Antibody recognition of a FeoA family protein

The binder, an antibody Fv, covered a face of a FeoA family protein from Archaeoglobales built mainly from strands, with adjoining loops and the edge of a helix. Arginines lay among aliphatic side chains on this surface. No binding was measured; all structures and outcomes came from a predictive model.

Target: MSLTPLALMKEGSRGIVASIAGGRGAHRNLEDLGIVAGKEIRVIRNSGGAVLVAVNGTRLVVGRGLAMKVMVDAEQKN

Starting binder: VH: EVKLEESGGGLVQPGGSMKLSCAASGFTDKNYFMDWVRQSPEKGLEWVAEILDSNNPNAIHYAESVKGRFTVSRDDSKSSVYLQMNSLRAEDTGIYYCSGSIFDYWGQGTLVTVSA VL: QVVLTQSPGIMSASPGEKVTITCSASSSVLLMYWFQQKPGTSPKLWIYSTSNLASGVPARFRGSGSGTSYSLTISRMEAEDAATYYCQQYGRSSATFGGGTKLEIK

Co-folded model of the target and the binder:
């Protein structure tokens, strides 16, 4: 099984956050956005920079740096 | 193809109520995102409300200007989204659009006029 | 929260002229979106995620910017480009639009 960084997920795909890579600052920042292991995350837009997502009914933009640190067990888009 | 169609607009007095409907078809994801956006000559486009997930109360959000007065809801069996507007004010006048997949798809709009 | 200020509010351009419309944000944003609207019609997504043209948008359009300063540029004005253009950004479960720029053909 391979995990995908949120920053690299295709538009329209979704998955379950498996883990957060990085230090305490990255964990705190992502937790404040509601991005924690076990949560479903849906990619609305991704053009290679910041990512527009939906998490637990909240729509938000995640900067690329943080999005590279969110490891997602991605569902294949079809 | 995605199609959105608003209805229910008209003339209403200040303090009155009105319910708008948005009929949606053609979405392949049953849990699609829906927003209400209004437009007036004075303010241009203004986001009003969204419902991102029909089964999650945290997925319903409102602009501050309408919070407590407007309620968005959806009926998946009718593929429809609704905007209940109460305590209407003159500044609520405008064309109301429903928009799907956030702002990728737009209906034709329905005119709401709040005037004494 | 984030206020988007578009400049100019109204402008005219002759066919073939370069057009630049700006959108200034009151605080830094990561992505900017642009919509085109012609009289009597609904807005259409025109540019998404700052610089990507929506389907069917002519290649003469370009989006650019970062932080608090974003722009929509038309390299060579065409009559069909006369419309009102709105910038838009996403907040945390919110969205804001700019006041619009009405672009007229001379």
């Amino acid at each position: 099984m391979s995990l995908t960084p949120l920053a690299l997920m295709k538009e329209g795909s979704r998955g379950i956050v498996a883990s957060i890579a990085g230090g305490r600052g990255a964990h705190r920042n992502l937790e404040d956005l509601g991005i924690v292991a076990g949560k479903e995350i849906r990619v609305i837009r991704n053009s290679g920079g910041a990512v527009l997502v939906a998490v637990n009914g909240t729509r938000l933009v995640v900067g690329r740096g943080l999005a590279m640190k969110v490891m997602v067990d991605a569902e294949q888009k079809n | 193809e995605v199609k959105l169609e608003e209805s229910g607009g008209g003339l209403v007095q200040p303090g009155g109520s009105m319910k708008l409907s948005c009929a949606a078809s053609g979405f392949t994801d049953k849990n699609y995102f829906m927003d209400w956006v209004r437009q007036s000559p004075e303010k241009g486009l203004e986001w009003v409300a969204e419902i991102l997930d029909s089964n999650n109360p945290n997925a319903i959000h409102y602009a501050e200007s309408v919070k407590g007065r407007f309620t968005v809801s959806r009926d998946d069996s009718k593929s429809s989204v609704y905007l209940q507007m109460n305590s209407l004010r003159a500044e609520d006048t405008g064309i109301y659009y429903c928009s799907g997949s956030i702002f990728d798809y737009w209906g034709q709009g329905t005119l709401v006029t709040v005037s004494a | 929260q984030v206020v988007l200020t578009q400049s100019p509010g109204i402008m005219s351009a002759s066919p073939g002229e370069k057009v630049t419309i700006t959108c200034s944000a009151s605080s830094s944003v990561l992505l900017m979106y642009w919509f085109q609207q012609k009289p009597g019609t609904s807005p259409k997504l025109w540019i998404y995620s700052t610089s990507n043209l929506a389907s069917g948008v002519p290649a003469r359009f370009r989006g650019s910017g970062s932080g608090t300063s974003y722009s929509l540029t038309i390299s060579r004005m065409e009559a069909e480009d006369a419309a009102t253009y709105y910038c838009q950004q996403y907040g945390r479960s919110s969205a804001t639009f700019g006041g619009g720029t009405k672009l007229e053909i001379k």

Numbering runs sequentially along each chain. Each mutant was compared with the baseline, the best design up to that point.

The binder was first altered by changing VH asparagine 31 to aspartate and VL serine 93 to glycine. Its predicted grip tightened greatly, and both substitutions entered the baseline. Asp31 kept the backbone hydrogen bond to target Arg42 and added a salt bridge to target Arg14. In CDR-L3, Gly93 retained the main-chain pairing with target Arg59 while giving up serine's additional bond. This mutant alone could not apportion the credit.

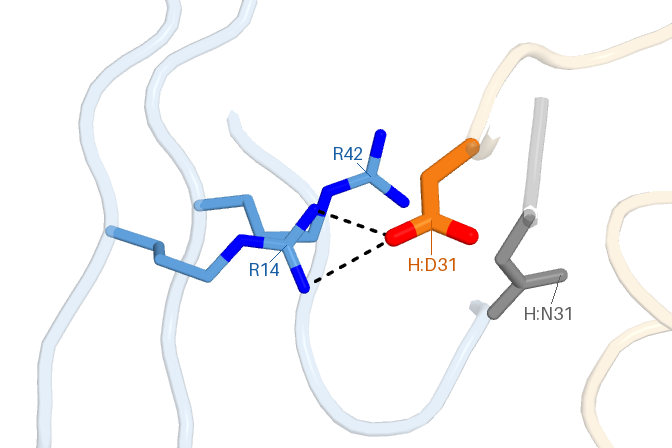
VH asparagine 31 to aspartate beside target Arg14 and Arg42, with the old side chain gray, the new one orange and target residues blue. In every panel, a dashed line is a polar contact in that particular model; a bond that most other predictions lack is treated as absent in the text.

A mutant combining VH asparagine 56 to glycine with VL glycine 91 to serine was predicted to underperform the baseline badly. The VH side chain's hydrogen bond to target Asn56 disappeared, as did a backbone bond from VH Asn58 to target Thr58. VL Ser91 only grazed target Arg59. Either substitution could have been responsible.

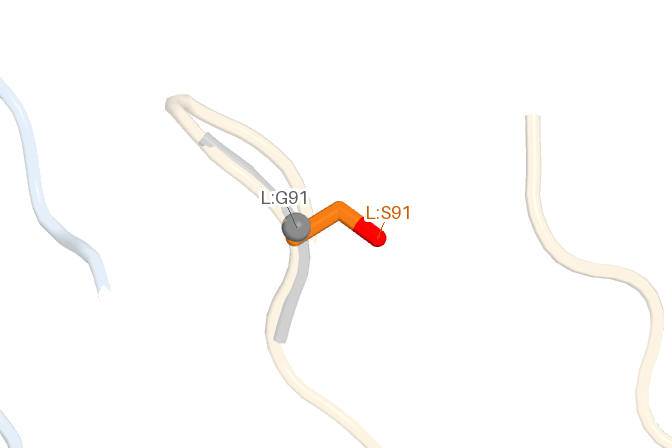
VL glycine 91 to serine, with no target residue near enough to draw.

Modeling suggested that, on changing VL serine 94 to leucine, the binder lost much of its affinity. Serine had only brushed target Arg59, yet the mutant could not be placed reliably. So light a contact did not explain the loss; leucine may have disturbed CDR-L3.

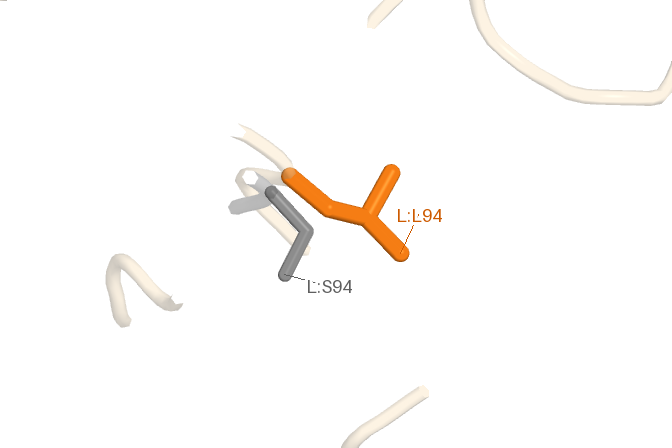
VL serine 94 to leucine, with no target residue in drawing range.

Incorporating VL glycine 91 to isoleucine sharply reduced predicted affinity. Isoleucine gained no substantial contact, and the hydrogen bond between VH Asn56 and target Asn56 was lost. Since serine here had also accompanied a loss, the loop may have needed glycine's small size or backbone freedom.

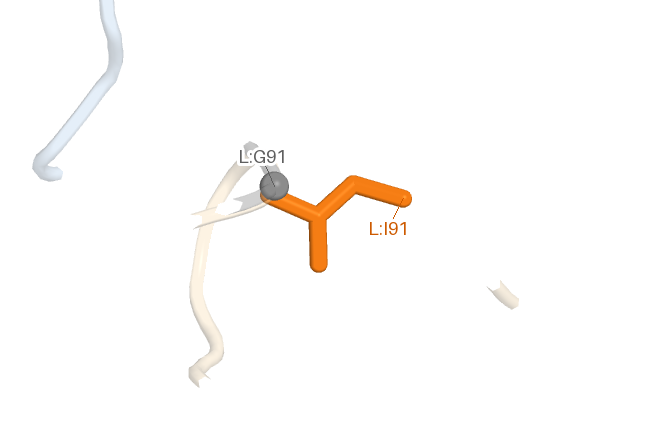
VL glycine 91 to isoleucine, with no target residue close enough to show.

The VL leucine 31 to phenylalanine mutant was expected to lose considerable affinity. This CDR-L1 leucine had rested against target Ala50 and Val61, whereas the mutant yielded no dependable complex. A rigid ring was presumably too bulky for that small nonpolar patch.

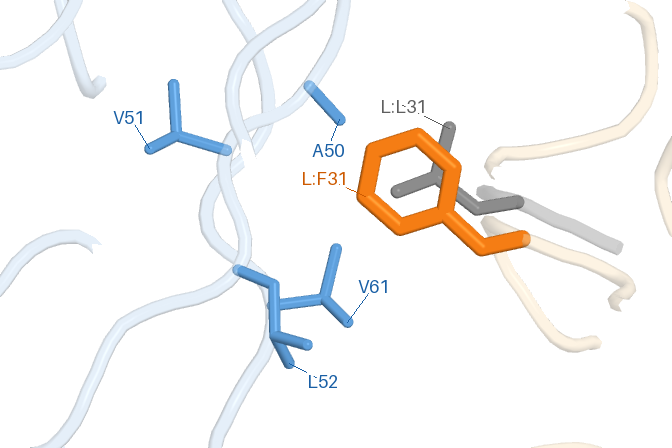
VL leucine 31 to phenylalanine near target Ala50, Val51, Leu52 and Val61.

With VL tyrosine 90 changed to phenylalanine, the design was predicted to be a superior binder and became the baseline. Both rings lay against target Leu52 and Arg59, so the contacts did not explain the gain. Removing the hydroxyl may have avoided burying a poorly satisfied polar group.

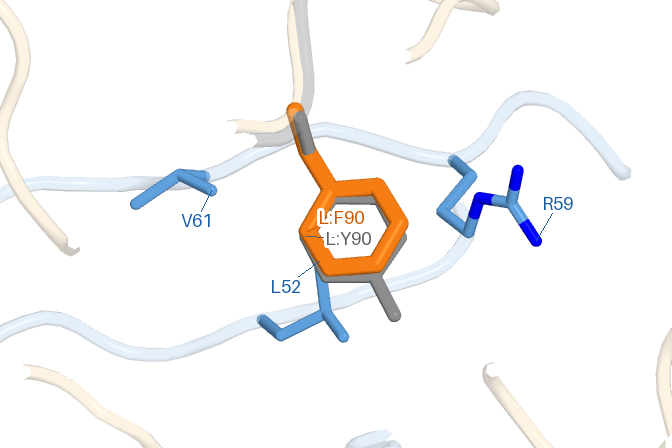
VL tyrosine 90 to phenylalanine near target Leu52, Arg59 and Val61.

The binder was next altered by changing VH isoleucine 102 to threonine. Its modeled grip tightened, and the substitution was carried forward. In CDR-H3, threonine preserved isoleucine's packing against target Ile44 and Arg59, adding a hydrogen bond to Arg59 and a backbone bond to target Arg45. A compact, partly polar side chain apparently suited these mixed surroundings.

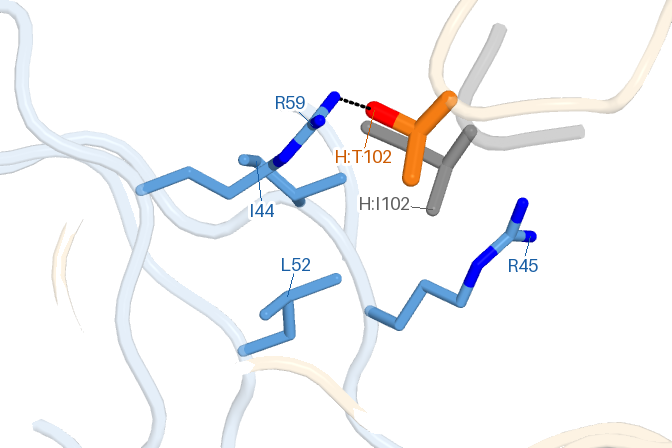
VH isoleucine 102 to threonine among target Ile44, Arg45, Leu52 and Arg59.

Changing VH leucine 52 to tyrosine gave a mutant predicted to match the baseline, which was retained. Leucine had skirted target Arg42 and Gly57 from CDR-H2. Tyrosine settled against Gly57, but the closer contact brought no evident benefit.

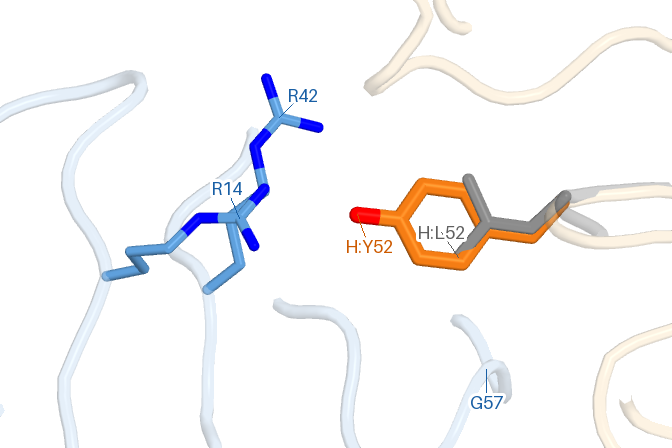
VH leucine 52 to tyrosine near target Arg14, Arg42 and Gly57.

Modeling indicated that, on changing VH threonine 102 to tryptophan, the binder lost a great deal of affinity. Tryptophan still touched target Ile44 and Arg59, but the hydrogen bonds to Arg45 and Arg59 vanished. Isoleucine had lacked those bonds too, so the indole's bulk may have added to the penalty.

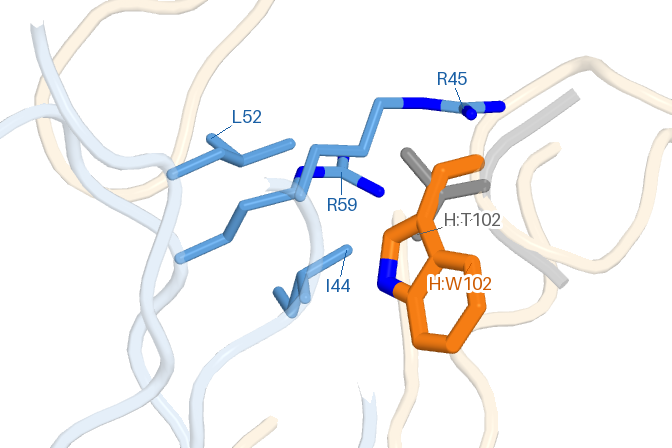
VH threonine 102 to tryptophan among target Ile44, Arg45, Leu52 and Arg59.

Incorporating VH asparagine 58 to glutamine left predicted affinity about the same, and it was not adopted. A backbone hydrogen bond to target Thr58 gave way to a hydrogen bond with target Asn56, apparently an even exchange for CDR-H2.

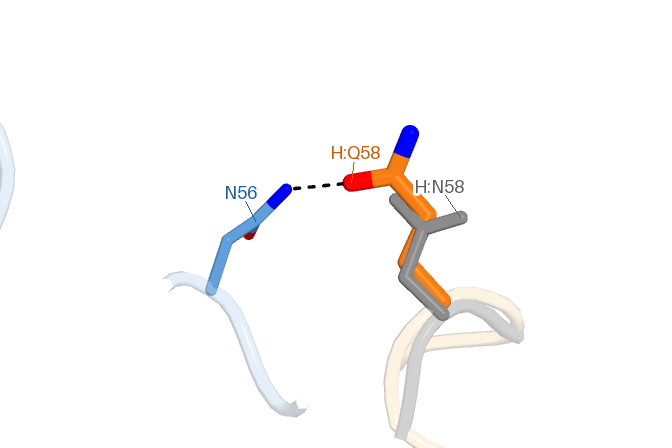
VH asparagine 58 to glutamine beside target Asn56.

The VL glycine 93 to serine mutant was expected to lose affinity. Main-chain pairing with target Arg59 survived, but neighboring VL Arg92 lost its bond to target Leu33 and its contact with target Leu60, while VH Phe33 left target Ala54. This reversal suggested that glycine had contributed to the first mutant's gain, perhaps by letting CDR-L3 seat better.

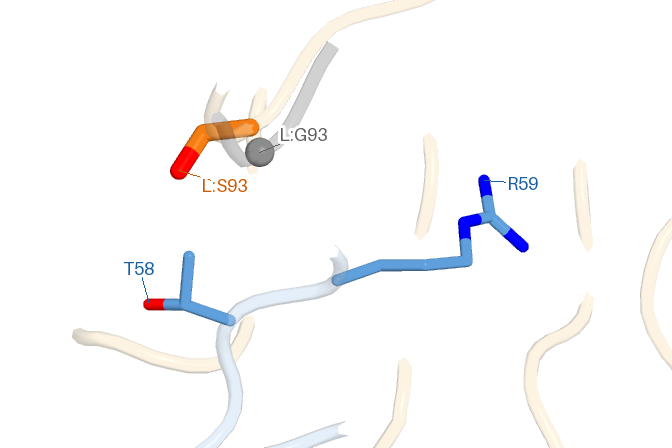
VL glycine 93 to serine beside target Thr58 and Arg59.

With VH asparagine 58 to glutamine and VL tyrosine 33 to lysine installed together, the design was predicted to be a far inferior binder. No trustworthy arrangement emerged. Because the glutamine had been tolerated alone, suspicion fell on lysine, which put a positive charge where tyrosine had leaned against target Arg45.

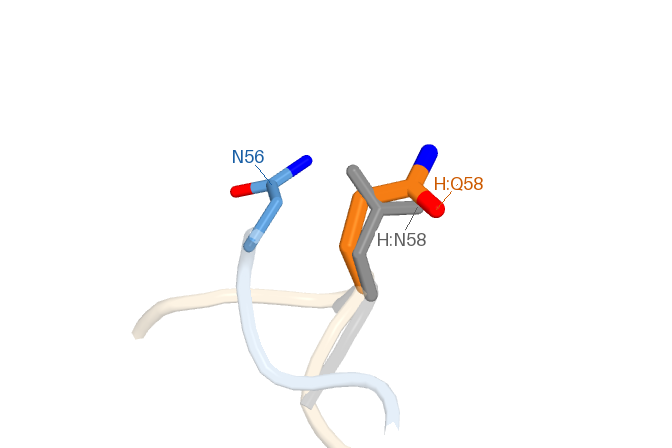
VH asparagine 58 to glutamine near target Asn56, with the mutant laid onto the earlier design's pose.

The binder was then altered by changing VL arginine 92 to phenylalanine. Its computed grip stayed much as it was, and the baseline stood. Arginine had hydrogen-bonded to the backbone of target Asp32 and Leu33 at the helix edge, and lain against Leu33 and Leu60. Phenylalanine lost the bonds but covered both leucines and target Thr58, so nonpolar contact seemingly compensated.

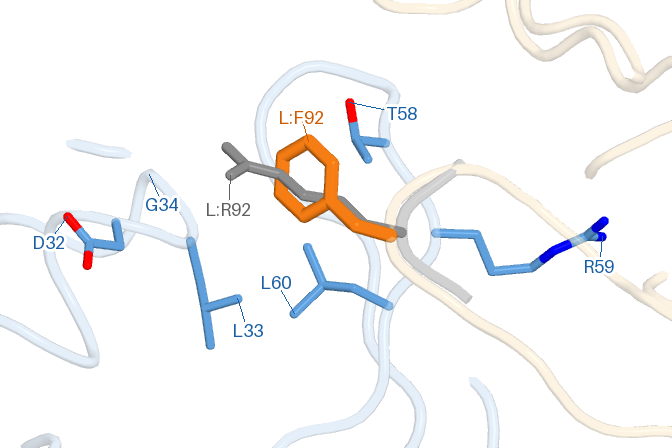
VL arginine 92 to phenylalanine near target Asp32, Leu33, Thr58 and Leu60.

A mutant pairing VH phenylalanine 33 to threonine with VL phenylalanine 90 to tyrosine was predicted to underperform the baseline. The CDR-H1 ring had spanned target Ile44, Ala54 and Arg59, whereas threonine merely grazed target Arg42. VL Tyr90 kept the same partners but undid an earlier improvement, so the cost of losing the VH ring could not be separated.

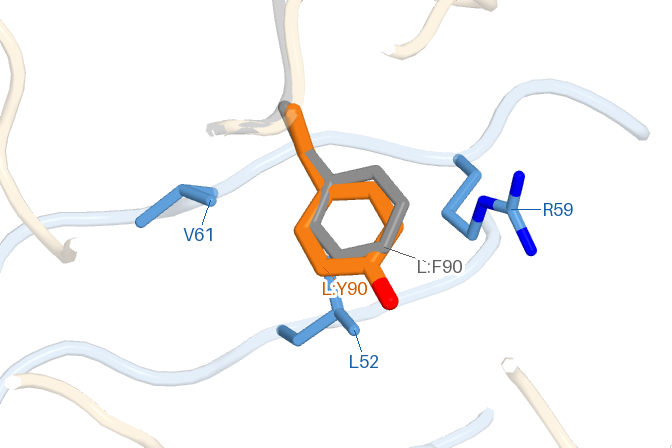
VL phenylalanine 90 to tyrosine near target Leu52, Arg59 and Val61.

Modeling suggested that, on changing VL asparagine 52 to glycine, the binder retained its affinity; the baseline was kept. A faint CDR-L2 contact with target Ser47 disappeared, along with that between VL Tyr33 and target Arg45. Neither appeared essential.

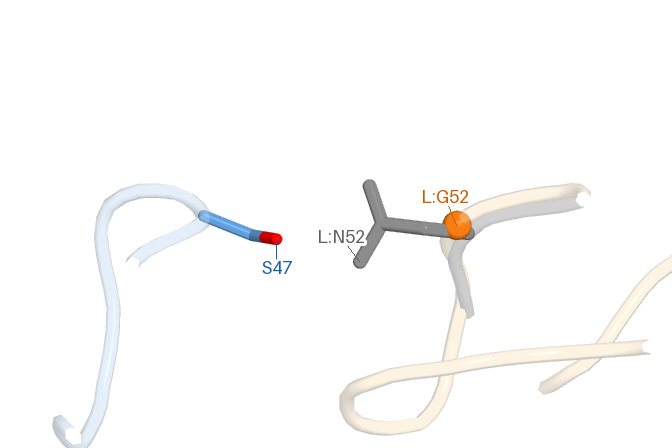
VL asparagine 52 to glycine beside target Ser47.

Incorporating VH aspartate 31 to glutamate did not appreciably alter predicted affinity, and aspartate stayed. Both acids formed salt bridges with target Arg14 and Arg42, and glutamate also made a backbone bond to Arg42. These flexible arginines seemingly accommodated a carboxylate at either reach.

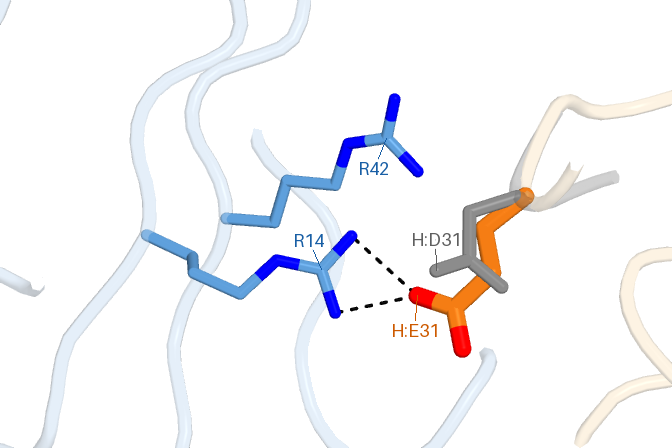
VH aspartate 31 to glutamate beside target Arg14 and Arg42.

The VL tyrosine 33 to alanine mutant was expected to keep the affinity of the baseline and did not replace it. Alanine made no lasting contact, but VL Tyr48 took over against target Arg45. The ring thus appeared dispensable, suggesting that the earlier lysine mutant had suffered from the added charge more than from the missing tyrosine.

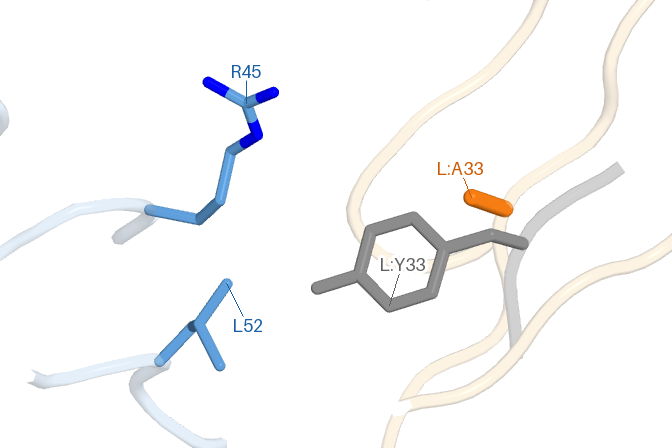
VL tyrosine 33 to alanine near target Arg45 and Leu52.

With VH phenylalanine 33 to glutamine and VL arginine 92 to serine installed, the design was predicted to be a much poorer binder. It could not be positioned with confidence. The substitutions removed the ring over target Ile44, Ala54 and Arg59 and the long side chain over target Leu33 and Leu60. Lost packing was a plausible cause, though neither was tested alone.

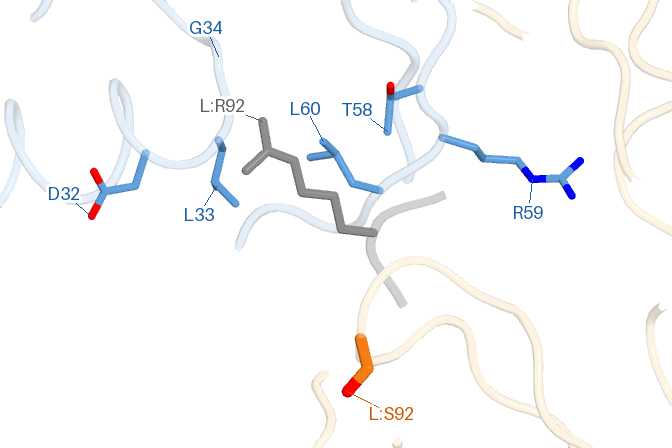
VL arginine 92 to serine near target Asp32, Leu33 and Leu60, with the mutant laid onto the earlier design's pose.

The best design carried VH Asp31 and Thr102 with VL Phe90 and Gly93. It was predicted to bind far better than the starting antibody, through a confidently modeled interface.

Final binder: VH: EVKLEESGGGLVQPGGSMKLSCAASGFTDKDYFMDWVRQSPEKGLEWVAEILDSNNPNAIHYAESVKGRFTVSRDDSKSSVYLQMNSLRAEDTGIYYCSGSTFDYWGQGTLVTVSA VL: QVVLTQSPGIMSASPGEKVTITCSASSSVLLMYWFQQKPGTSPKLWIYSTSNLASGVPARFRGSGSGTSYSLTISRMEAEDAATYYCQQFGRGSATFGGGTKLEIK

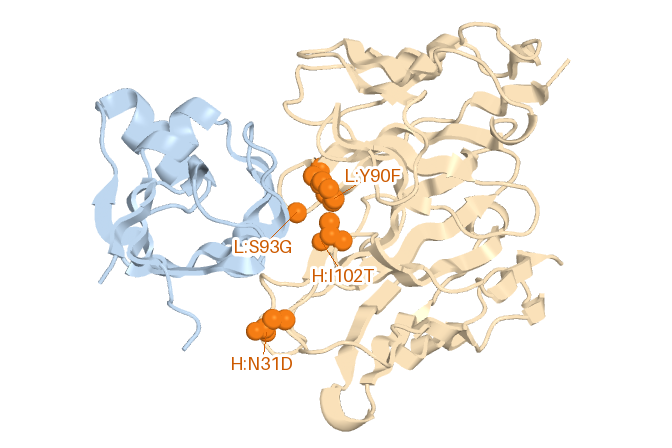
The final complex, with the target pale blue, the binder pale orange and side chains that differ from the start as orange spheres.

The predictions favored a binder organized around the target's arginines. Target Arg59 paired with VH Asp35 and Glu50, met the backbone of VL Gly93, and was flanked by VH Phe33, VH Thr102 and VL Phe90. Target Arg45 paired with VH Asp104, while target Arg14 and Arg42 accepted either acid at VH 31. The preferred side chains were small and hydrogen-bonding at VH 102, aromatic without a hydroxyl at VL 90, and aliphatic at VL 31, with glycine at VL 91 and 93. Arginine or phenylalanine served at VL 92, and VH 52, VH 58 and VL 52 tolerated the changes tried.

The predictions disfavored added bulk at VH 102 and at VL 31, 91 and 94. Less certainly, because the evidence came from double mutants, they also argued against replacing the VH Phe33 ring with a polar side chain or placing a positive charge beside target Arg45.